Designing a minibinder against a putative pre-16S rRNA nuclease

A phenylalanine on a loop between a strand and a helix was the landmark of the site studied here, on a putative pre-16S rRNA nuclease from the Parcubacteria group. The binder was a helical protein of 86 residues. Every structure was computed, and each statement about binding is a prediction drawn from a modelled interface rather than a measurement.

Target sequence, possibly a single domain of the protein: MANILAVDYGEKRVGLAIADENLKIPLILKPIIGKTEKQVLEDIAKICQEKDVKKIVVGLPLSFDFKENPKCQKIRKFAEKIKELVKVEIVFENEVFSTEAAKNIQRSFNKNNSKNKLSRKDLKNHFDSQAAAIILDSYLTRIK

Starting binder: GKSPAEILQEKKEEIDKKAKTAEEFREIIKKFLKELGLEGYQDDFKKAINEVAKAFKKFPKFSPEQQEDVKQNGKRLLYYISLFAQ

Backbone model:
Amino acid sequence: MANILAVDYGEKRVGLAIADENLKIPLILKPIIGKTEKQVLEDIAKICQEKDVKKIVVGLPLSFDFKENPKCQKIRKFAEKIKELVKVEIVFENEVFSTEAAKNIQRSFNKNNSKNKLSRKDLKNHFDSQAAAIILDSYLTRIK
Amino acid sequence: GKSPAEILQEKKEEIDKKAKTAEEFREIIKKFLKELGLEGYQDDFKKAINEVAKAFKKFPKFSPEQQEDVKQNGKRLLYYISLFAQ
Repeated sequence: MANILAVDYGEKRVGLAIADENLKIPLILKPIIGKTEKQVLEDIAKICQEKDVKKIVVGLPLSFDFKENPKCQKIRKFAEKIKELVKVEIVFENEVFSTEAAKNIQRSFNKNNSKNKLSRKDLKNHFDSQAAAIILDSYLTRIK
Repeated sequence: GKSPAEILQEKKEEIDKKAKTAEEFREIIKKFLKELGLEGYQDDFKKAINEVAKAFKKFPKFSPEQQEDVKQNGKRLLYYISLFAQ
């Protein structure tokens, strides 16, 4: 039973989602929060062993013209370190939208917070919890 | 009528078939918002729509692989918008 793990890399929060390669239904995993890079790498390696992960999909936040920025370089170096710890295929999923567009939607809703207070809280929590799952869903859609 | 999930799938297919310019992308989003009952929130999505549209302005200059990435990015925006339709 082989799984695909998606990683939404951040220095403070690493989002995780997993799917069976045949069922293709993403499940959100508990994020890794407030840990060192070494601890994050160890936690991912443990997940890969425990969940029989065969492939890791890493989100790559490219600019609109597909140019890399310093965050992309950090993510690539992080992926290289994962590859040294585990024997799994690592692929990148380009995320031109998900980072900046989500911030813009959040800012717009925060500006008008008095009318839809509960709905905005739910949407913010939904975006934060969904980021890795959206990466995984996008990848699964791409490979049919 | 159509469920939000059905509307989302139809507009994702429209992006695949038709979206080659910023104007075509914006028209698909406009119809999507209307069908979801989210026309009143156009200003809330404006900056996100404009960011994706910037990539569609450059669409003819991109490689086939980059063109596919732009379309996938447009479909991600549709998904994020659909979360507001409840």

The starting design could not be placed reliably on the target. It served as the first lead, and each variant was built from and compared with the current lead.

1. R76->Q shortened and neutralised a side chain on the binder's fourth helix, which as yet had no dependable contacts. The modelled interaction became much stronger, and this variant became the current lead. Q76 hydrogen-bonded to the backbone of target N94 and to S138, while resting against V96 and I134. A neutral amide probably suited this partly greasy spot, satisfying polar groups without burying a charge.

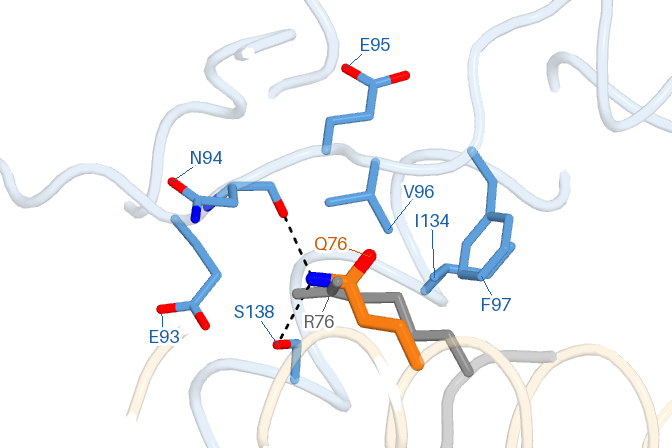
R76->Q near target N94, V96, I134 and S138, with the old side chain gray, the new one orange and target residues blue. Throughout, dashed lines are the polar contacts of just the one model drawn; only those that persist from model to model count as bonds in the text.

2. E51->Y/L83->N altered a third-helix glutamate lying against target F64 and a fourth-helix leucine against target Q130. The pair was predicted to be severely damaging, and no credible complex remained. A bulky ring at 51 or lost hydrophobic surface at 83 could have been responsible.

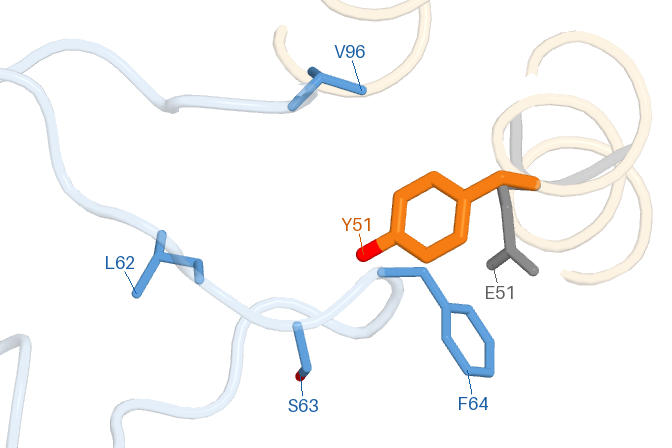
E51->Y beside target F64 and V96.

3. A48->G/V52->I/Q72->F/Y80->N reached across the third and fourth helices. Binder A48 and V52 had touched target F97, the landmark phenylalanine, and Q72 had touched R142. Binder Y80 had lain against target A102, I105 and I134, hydrogen-bonding to the A102 backbone. The modelled interaction weakened greatly, leaving the binder's position uncertain. Losing the tyrosine ring was a plausible cause, though glycine could also have loosened the third helix.

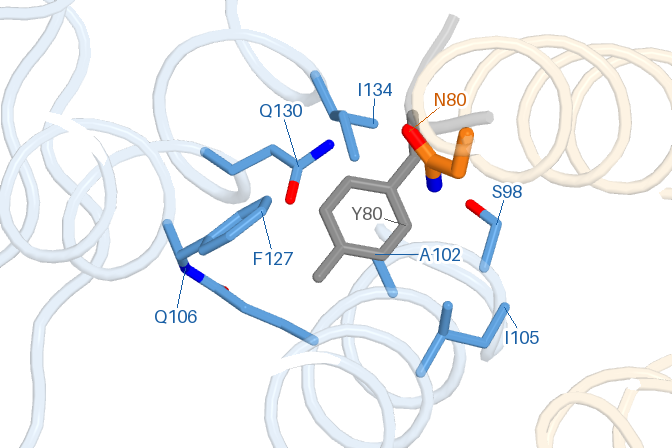
Y80->N among target A102, I105 and I134.

4. K12->Q removed a charge from the binder's first helix, where the lysine formed a salt bridge with target D137 and a hydrogen bond with T141. Even alone, this mutation was predicted to be highly damaging, and the binder no longer docked convincingly. Glutamine can hydrogen-bond but is shorter and neutral, so the charge pair probably mattered.

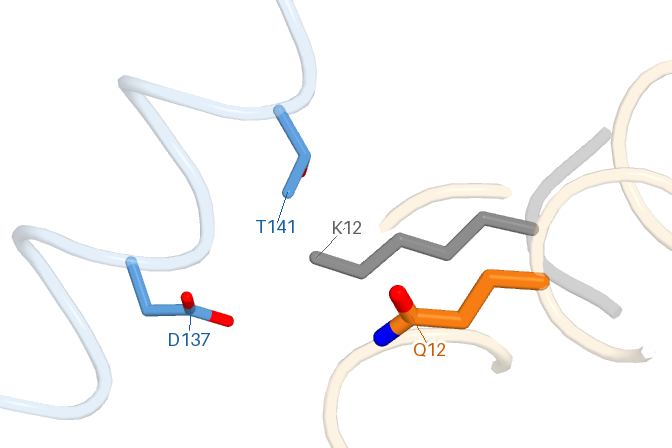
K12->Q opposite target D137 and T141.

5. D69->E/Q72->E changed two fourth-helix neighbours of target R142. Binder D69 had formed a salt bridge with it and touched target F66, while Q72 leaned on the arginine. The modelled interaction got weaker. Those contacts survived, and E69 added a hydrogen bond to target N94, but E72 lay close to target E93. Repulsion between these carboxylates may have outweighed the gain.

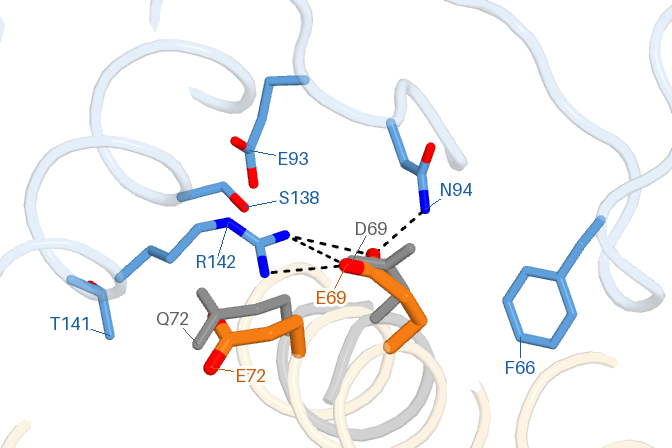
D69->E/Q72->E near target F66, E93, N94 and R142.

6. D44->Y/F62->Y replaced a third-helix aspartate, hydrogen-bonded to target S108 and N112, and a loop phenylalanine resting on target F66. The prediction was that this was damaging. Y44 touched both former partners but bonded only to N112, and Y62 left F66 to graze target F64. Binder Q76 also lost touch with target V96, suggesting that the larger side chains had shifted the fit.

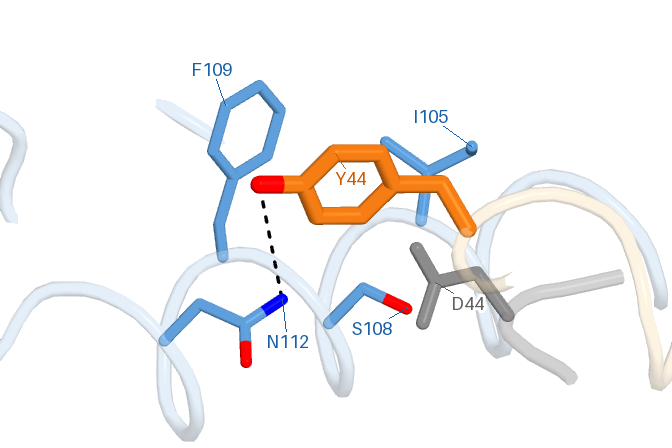
D44->Y beside target S108 and N112.

7. K47->D/Q66->D/Q72->Y/N73->W introduced two acids and two aromatic rings. In the current lead, K47 on the third helix brushed target N104, while fourth-helix Q66, Q72 and N73 met target F66, R142 and V96, respectively. A far weaker modelled interaction followed, with no trustworthy arrangement of the chains. The rings may have crowded the site around binder Q76, but no single mutation could be blamed.

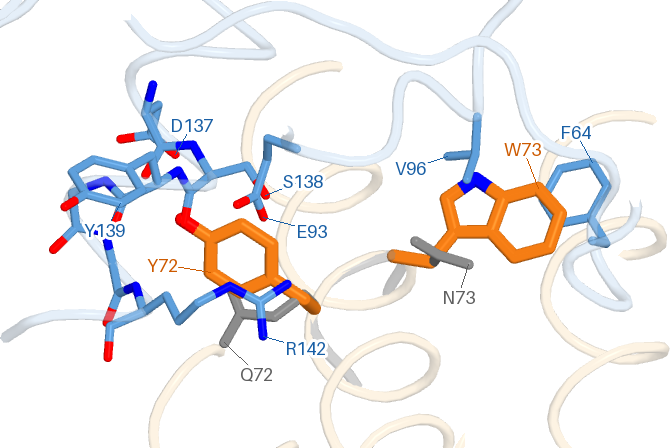
N73->W/Q72->Y near target V96, S138 and R142, with the variant laid onto the earlier design's pose.

8. L77->M exchanged a fourth-helix leucine touching target F97 for an unbranched side chain. The modelled interaction weakened. Methionine still reached F97, and binder K47 settled against target N104, so the contacts did not explain the decline. Leucine's branched, less flexible shape may simply have fitted better.

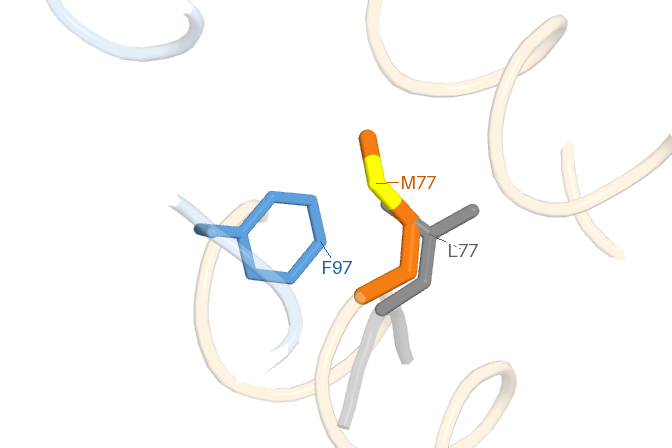
L77->M against target F97.

9. Q76->R/Y79->F restored the original arginine in place of the glutamine linking target N94 and S138. It also removed the hydroxyl from a fourth-helix tyrosine lying along target A133, I134 and D137. This was predicted to be very damaging, and the complex lost its definition. Given the starting design's behaviour, the arginine was the likelier cause.

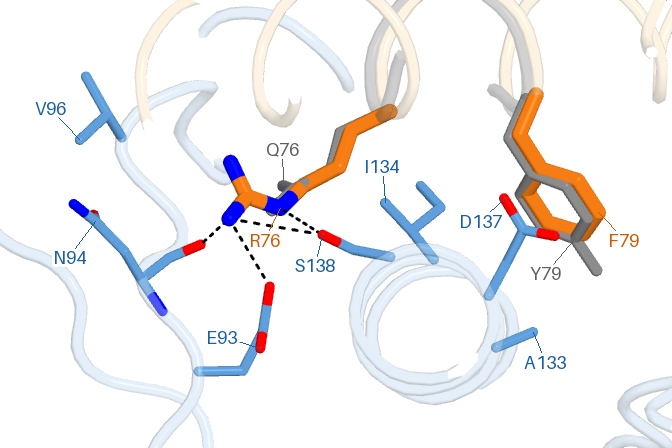
Q76->R/Y79->F near target N94, I134, D137 and S138.

10. K12->A/N73->A/Q76->Y/F84->I changed the binder's partners for target D137 (K12), V96 (N73), and N94 and S138 (Q76). It also replaced F84, a fourth-helix ring against target I105, Q106 and F109. The modelled interaction became far weaker and yielded no dependable contacts. Positions 12 and 76 had each already proved sensitive, so either could have accounted for this.

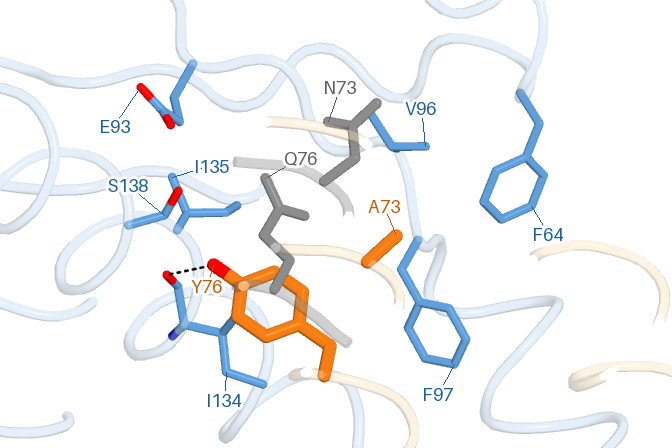
Q76->Y/N73->A near target V96, F97, I134 and S138.

11. E68->D/L77->N shortened a fourth-helix glutamate that only skimmed target R142 and replaced the leucine against target F97 with an amide. The predicted damage was large, and the binder found no settled position. A polar group facing the phenylalanine seemed more costly than a trimmed peripheral acid, although the two were not separated.

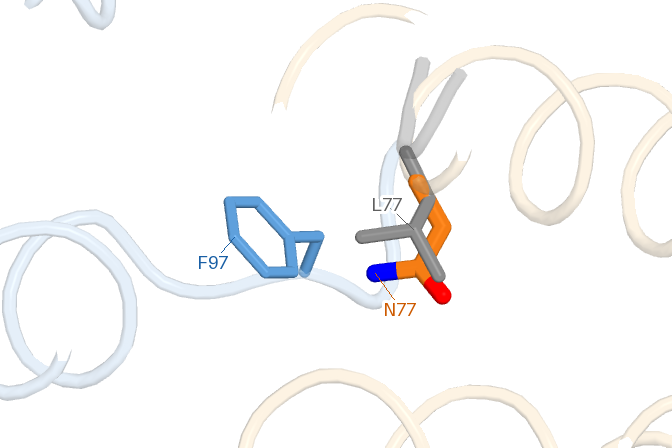
L77->N beside target F97.

12. K75->E/Y79->F reversed the charge of a fourth-helix lysine touching target T141 and again removed the hydroxyl from the tyrosine along target A133, I134 and D137. The modelled interaction was weaker. F79 kept those neighbours, whereas E75 made only glancing contact with T141. An acid near target D137 or the missing hydroxyl might have been unfavourable. The complex persisted with F79, which further implicated the arginine in variant 9.

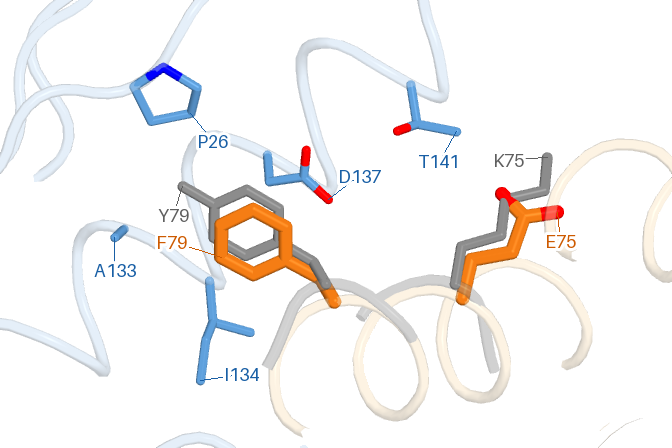
Y79->F/K75->E near target A133, I134, D137 and T141.

13. A48->L enlarged a small third-helix residue facing target F97. It was predicted to be tolerated, with essentially no change, and was not carried forward. Leucine additionally reached target A101 and I105. There was evidently room for it, but the wider contact brought no apparent benefit.

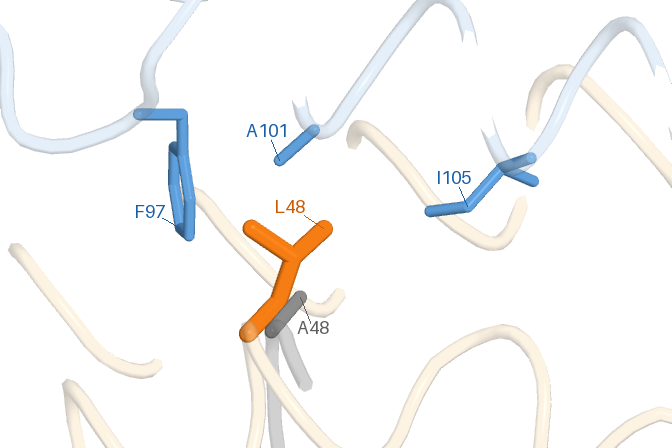
A48->L among target F97, A101 and I105.

14. E51->I/Q76->F put hydrophobic residues in place of the glutamate beside target F64 and the glutamine bonded to target N94 and S138. The modelled interaction weakened sharply, and no reliable docking emerged. Phenylalanine could not supply glutamine's hydrogen bonds and, like arginine and tyrosine, may have been too large, though I51 could also have contributed.

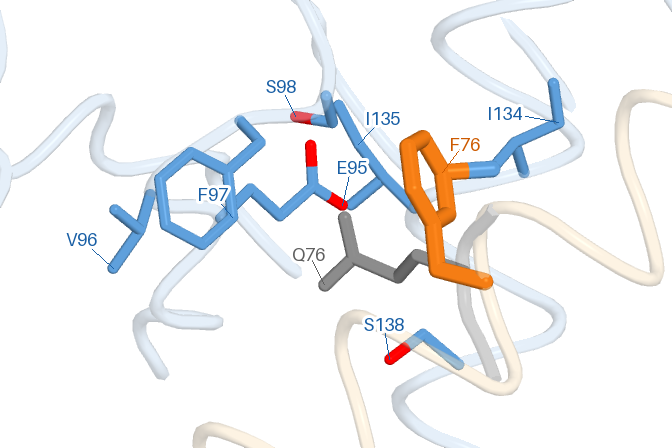
Q76->F near target V96, F97, I134 and S138.

15. L83->A cut back the binder leucine resting on target Q130. This was predicted to be damaging. Alanine still touched Q130, but binder Q76 lost contact with target V96. A longer nonpolar side chain probably filled this space better.

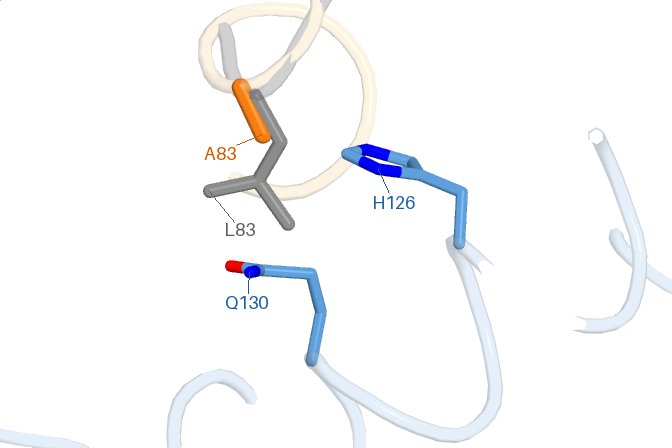
L83->A near target H126 and Q130, with the old binder laid onto the new pose.

16. D44->A/L83->M removed the binder carboxylate bonded to target S108 and N112 and lengthened the side chain against target Q130. The modelled interaction grew much stronger, making this the current lead. A44 lightly brushed target N104, I105 and S108, and M83 stayed against Q130. Binder E51 gained contact with target F97 and S98, including a hydrogen bond to the S98 backbone, while Q76 lost target V96. A small uncharged residue may have let the third helix seat better, or methionine may have filled its space better; neither mutation was tested alone.

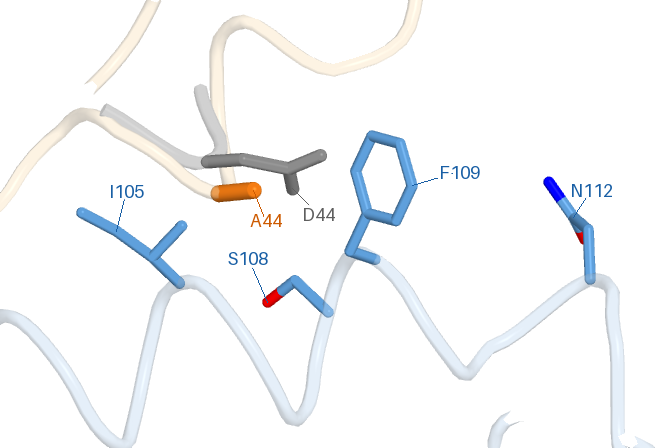
D44->A near target I105, S108, F109 and N112.

17. A44->G/K47->R altered the new alanine, which skirted target N104, I105 and S108, and a binder lysine now resting on target A101. The pair weakened the modelled interaction. The G44 backbone hydrogen-bonded to target S108, but R47 only grazed E100 and N104, and binder E51 no longer sat snugly against target S98. Glycine's poor helix propensity or arginine's broader tip may have disturbed the third helix.

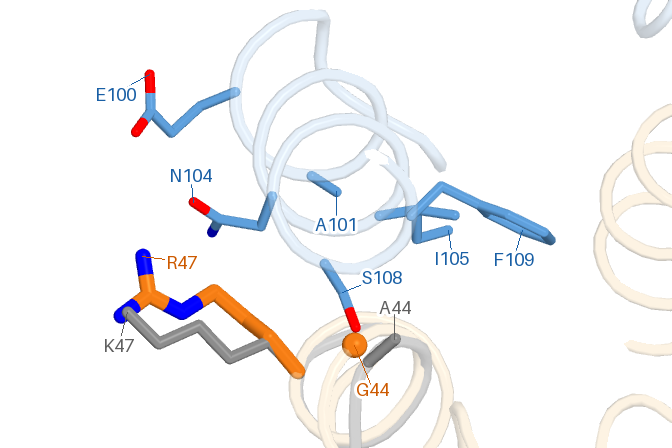
A44->G/K47->R near target E100, A101, N104 and S108.

18. Q9->E/N50->D/Q66->L/F84->Y changed two binder residues without steady target contacts, Q9 on the first helix and N50 on the third. Of the others, Q66 touched target F66, and F84 touched target I105 and F109. The set was predicted to be advantageous and became the current lead. E9 formed a salt bridge with target K144, L66 stayed against F66, and D50 remained unengaged. Y84 kept its neighbours, reached target F127 and hydrogen-bonded to Q130. Binder K47, V52 and Q76 gained contact with target E100, F97 and V96, respectively, while E51, K75 and Y80 lost F97, T141 and A102. The salt bridge, the hydroxyl and a greasier partner for F66 were all plausible contributors.

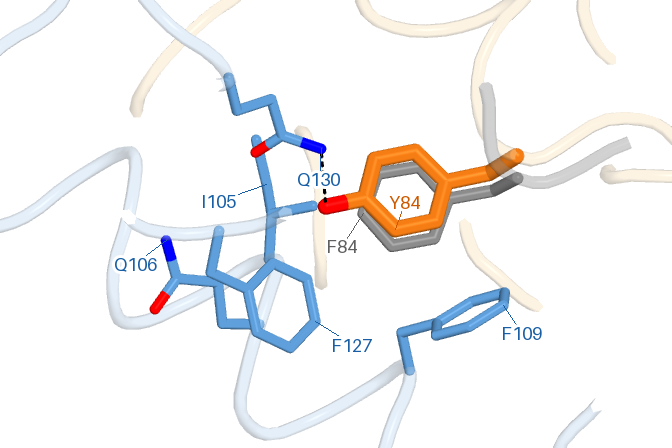
F84->Y among target I105, F109, F127 and Q130.

Variant 18 was the best design overall, carrying Q9->E/D44->A/N50->D/Q66->L/R76->Q/L83->M/F84->Y. Its modelled interaction was far stronger than that of the starting design, and its interface was predicted with confidence.

Final binder: GKSPAEILEEKKEEIDKKAKTAEEFREIIKKFLKELGLEGYQDAFKKAIDEVAKAFKKFPKFSPELQEDVKQNGKQLLYYISMYAQ

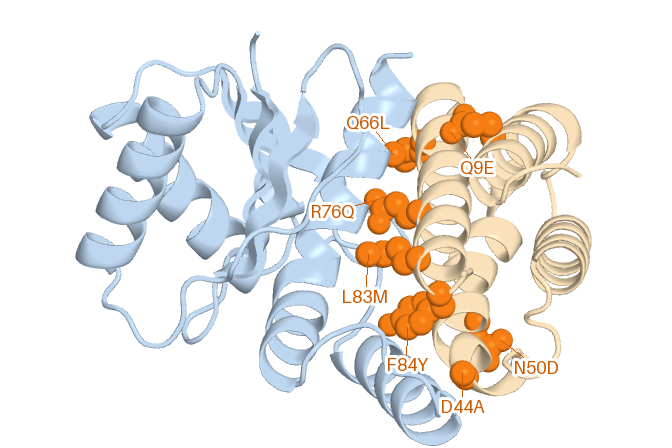
The whole final complex, with the target pale blue, the binder pale orange and side chains that differ from the start as orange spheres.

The predictions favored a binder whose fourth helix carried much of the interface, supported by the first and third. The clearest preferences were for glutamine at binder position 76, linking target N94 and S138, and lysine at 12, paired with target D137. Around target F97 they favored nonpolar side chains, with leucine preferred at 77 and either alanine or leucine accepted at 48. Binder Y79, Y80 and Y84 covered the helical surface around target I105, F109 and I134, while leucine or methionine at 83 suited target Q130. The best model also had alanine at 44, leucine at 66 against target F66, and acids at 9 and 69 facing target K144 and R142, although their separate contributions were unresolved.

The predictions argued against arginine at 76, losing the charge at 12 and shrinking 83 to alanine. Less certainly, because they came in combinations, they disfavored aromatic rings at 72, 73 or 76, asparagine at 77, 80 or 83, glycine in the third helix, and an acid close to target E93.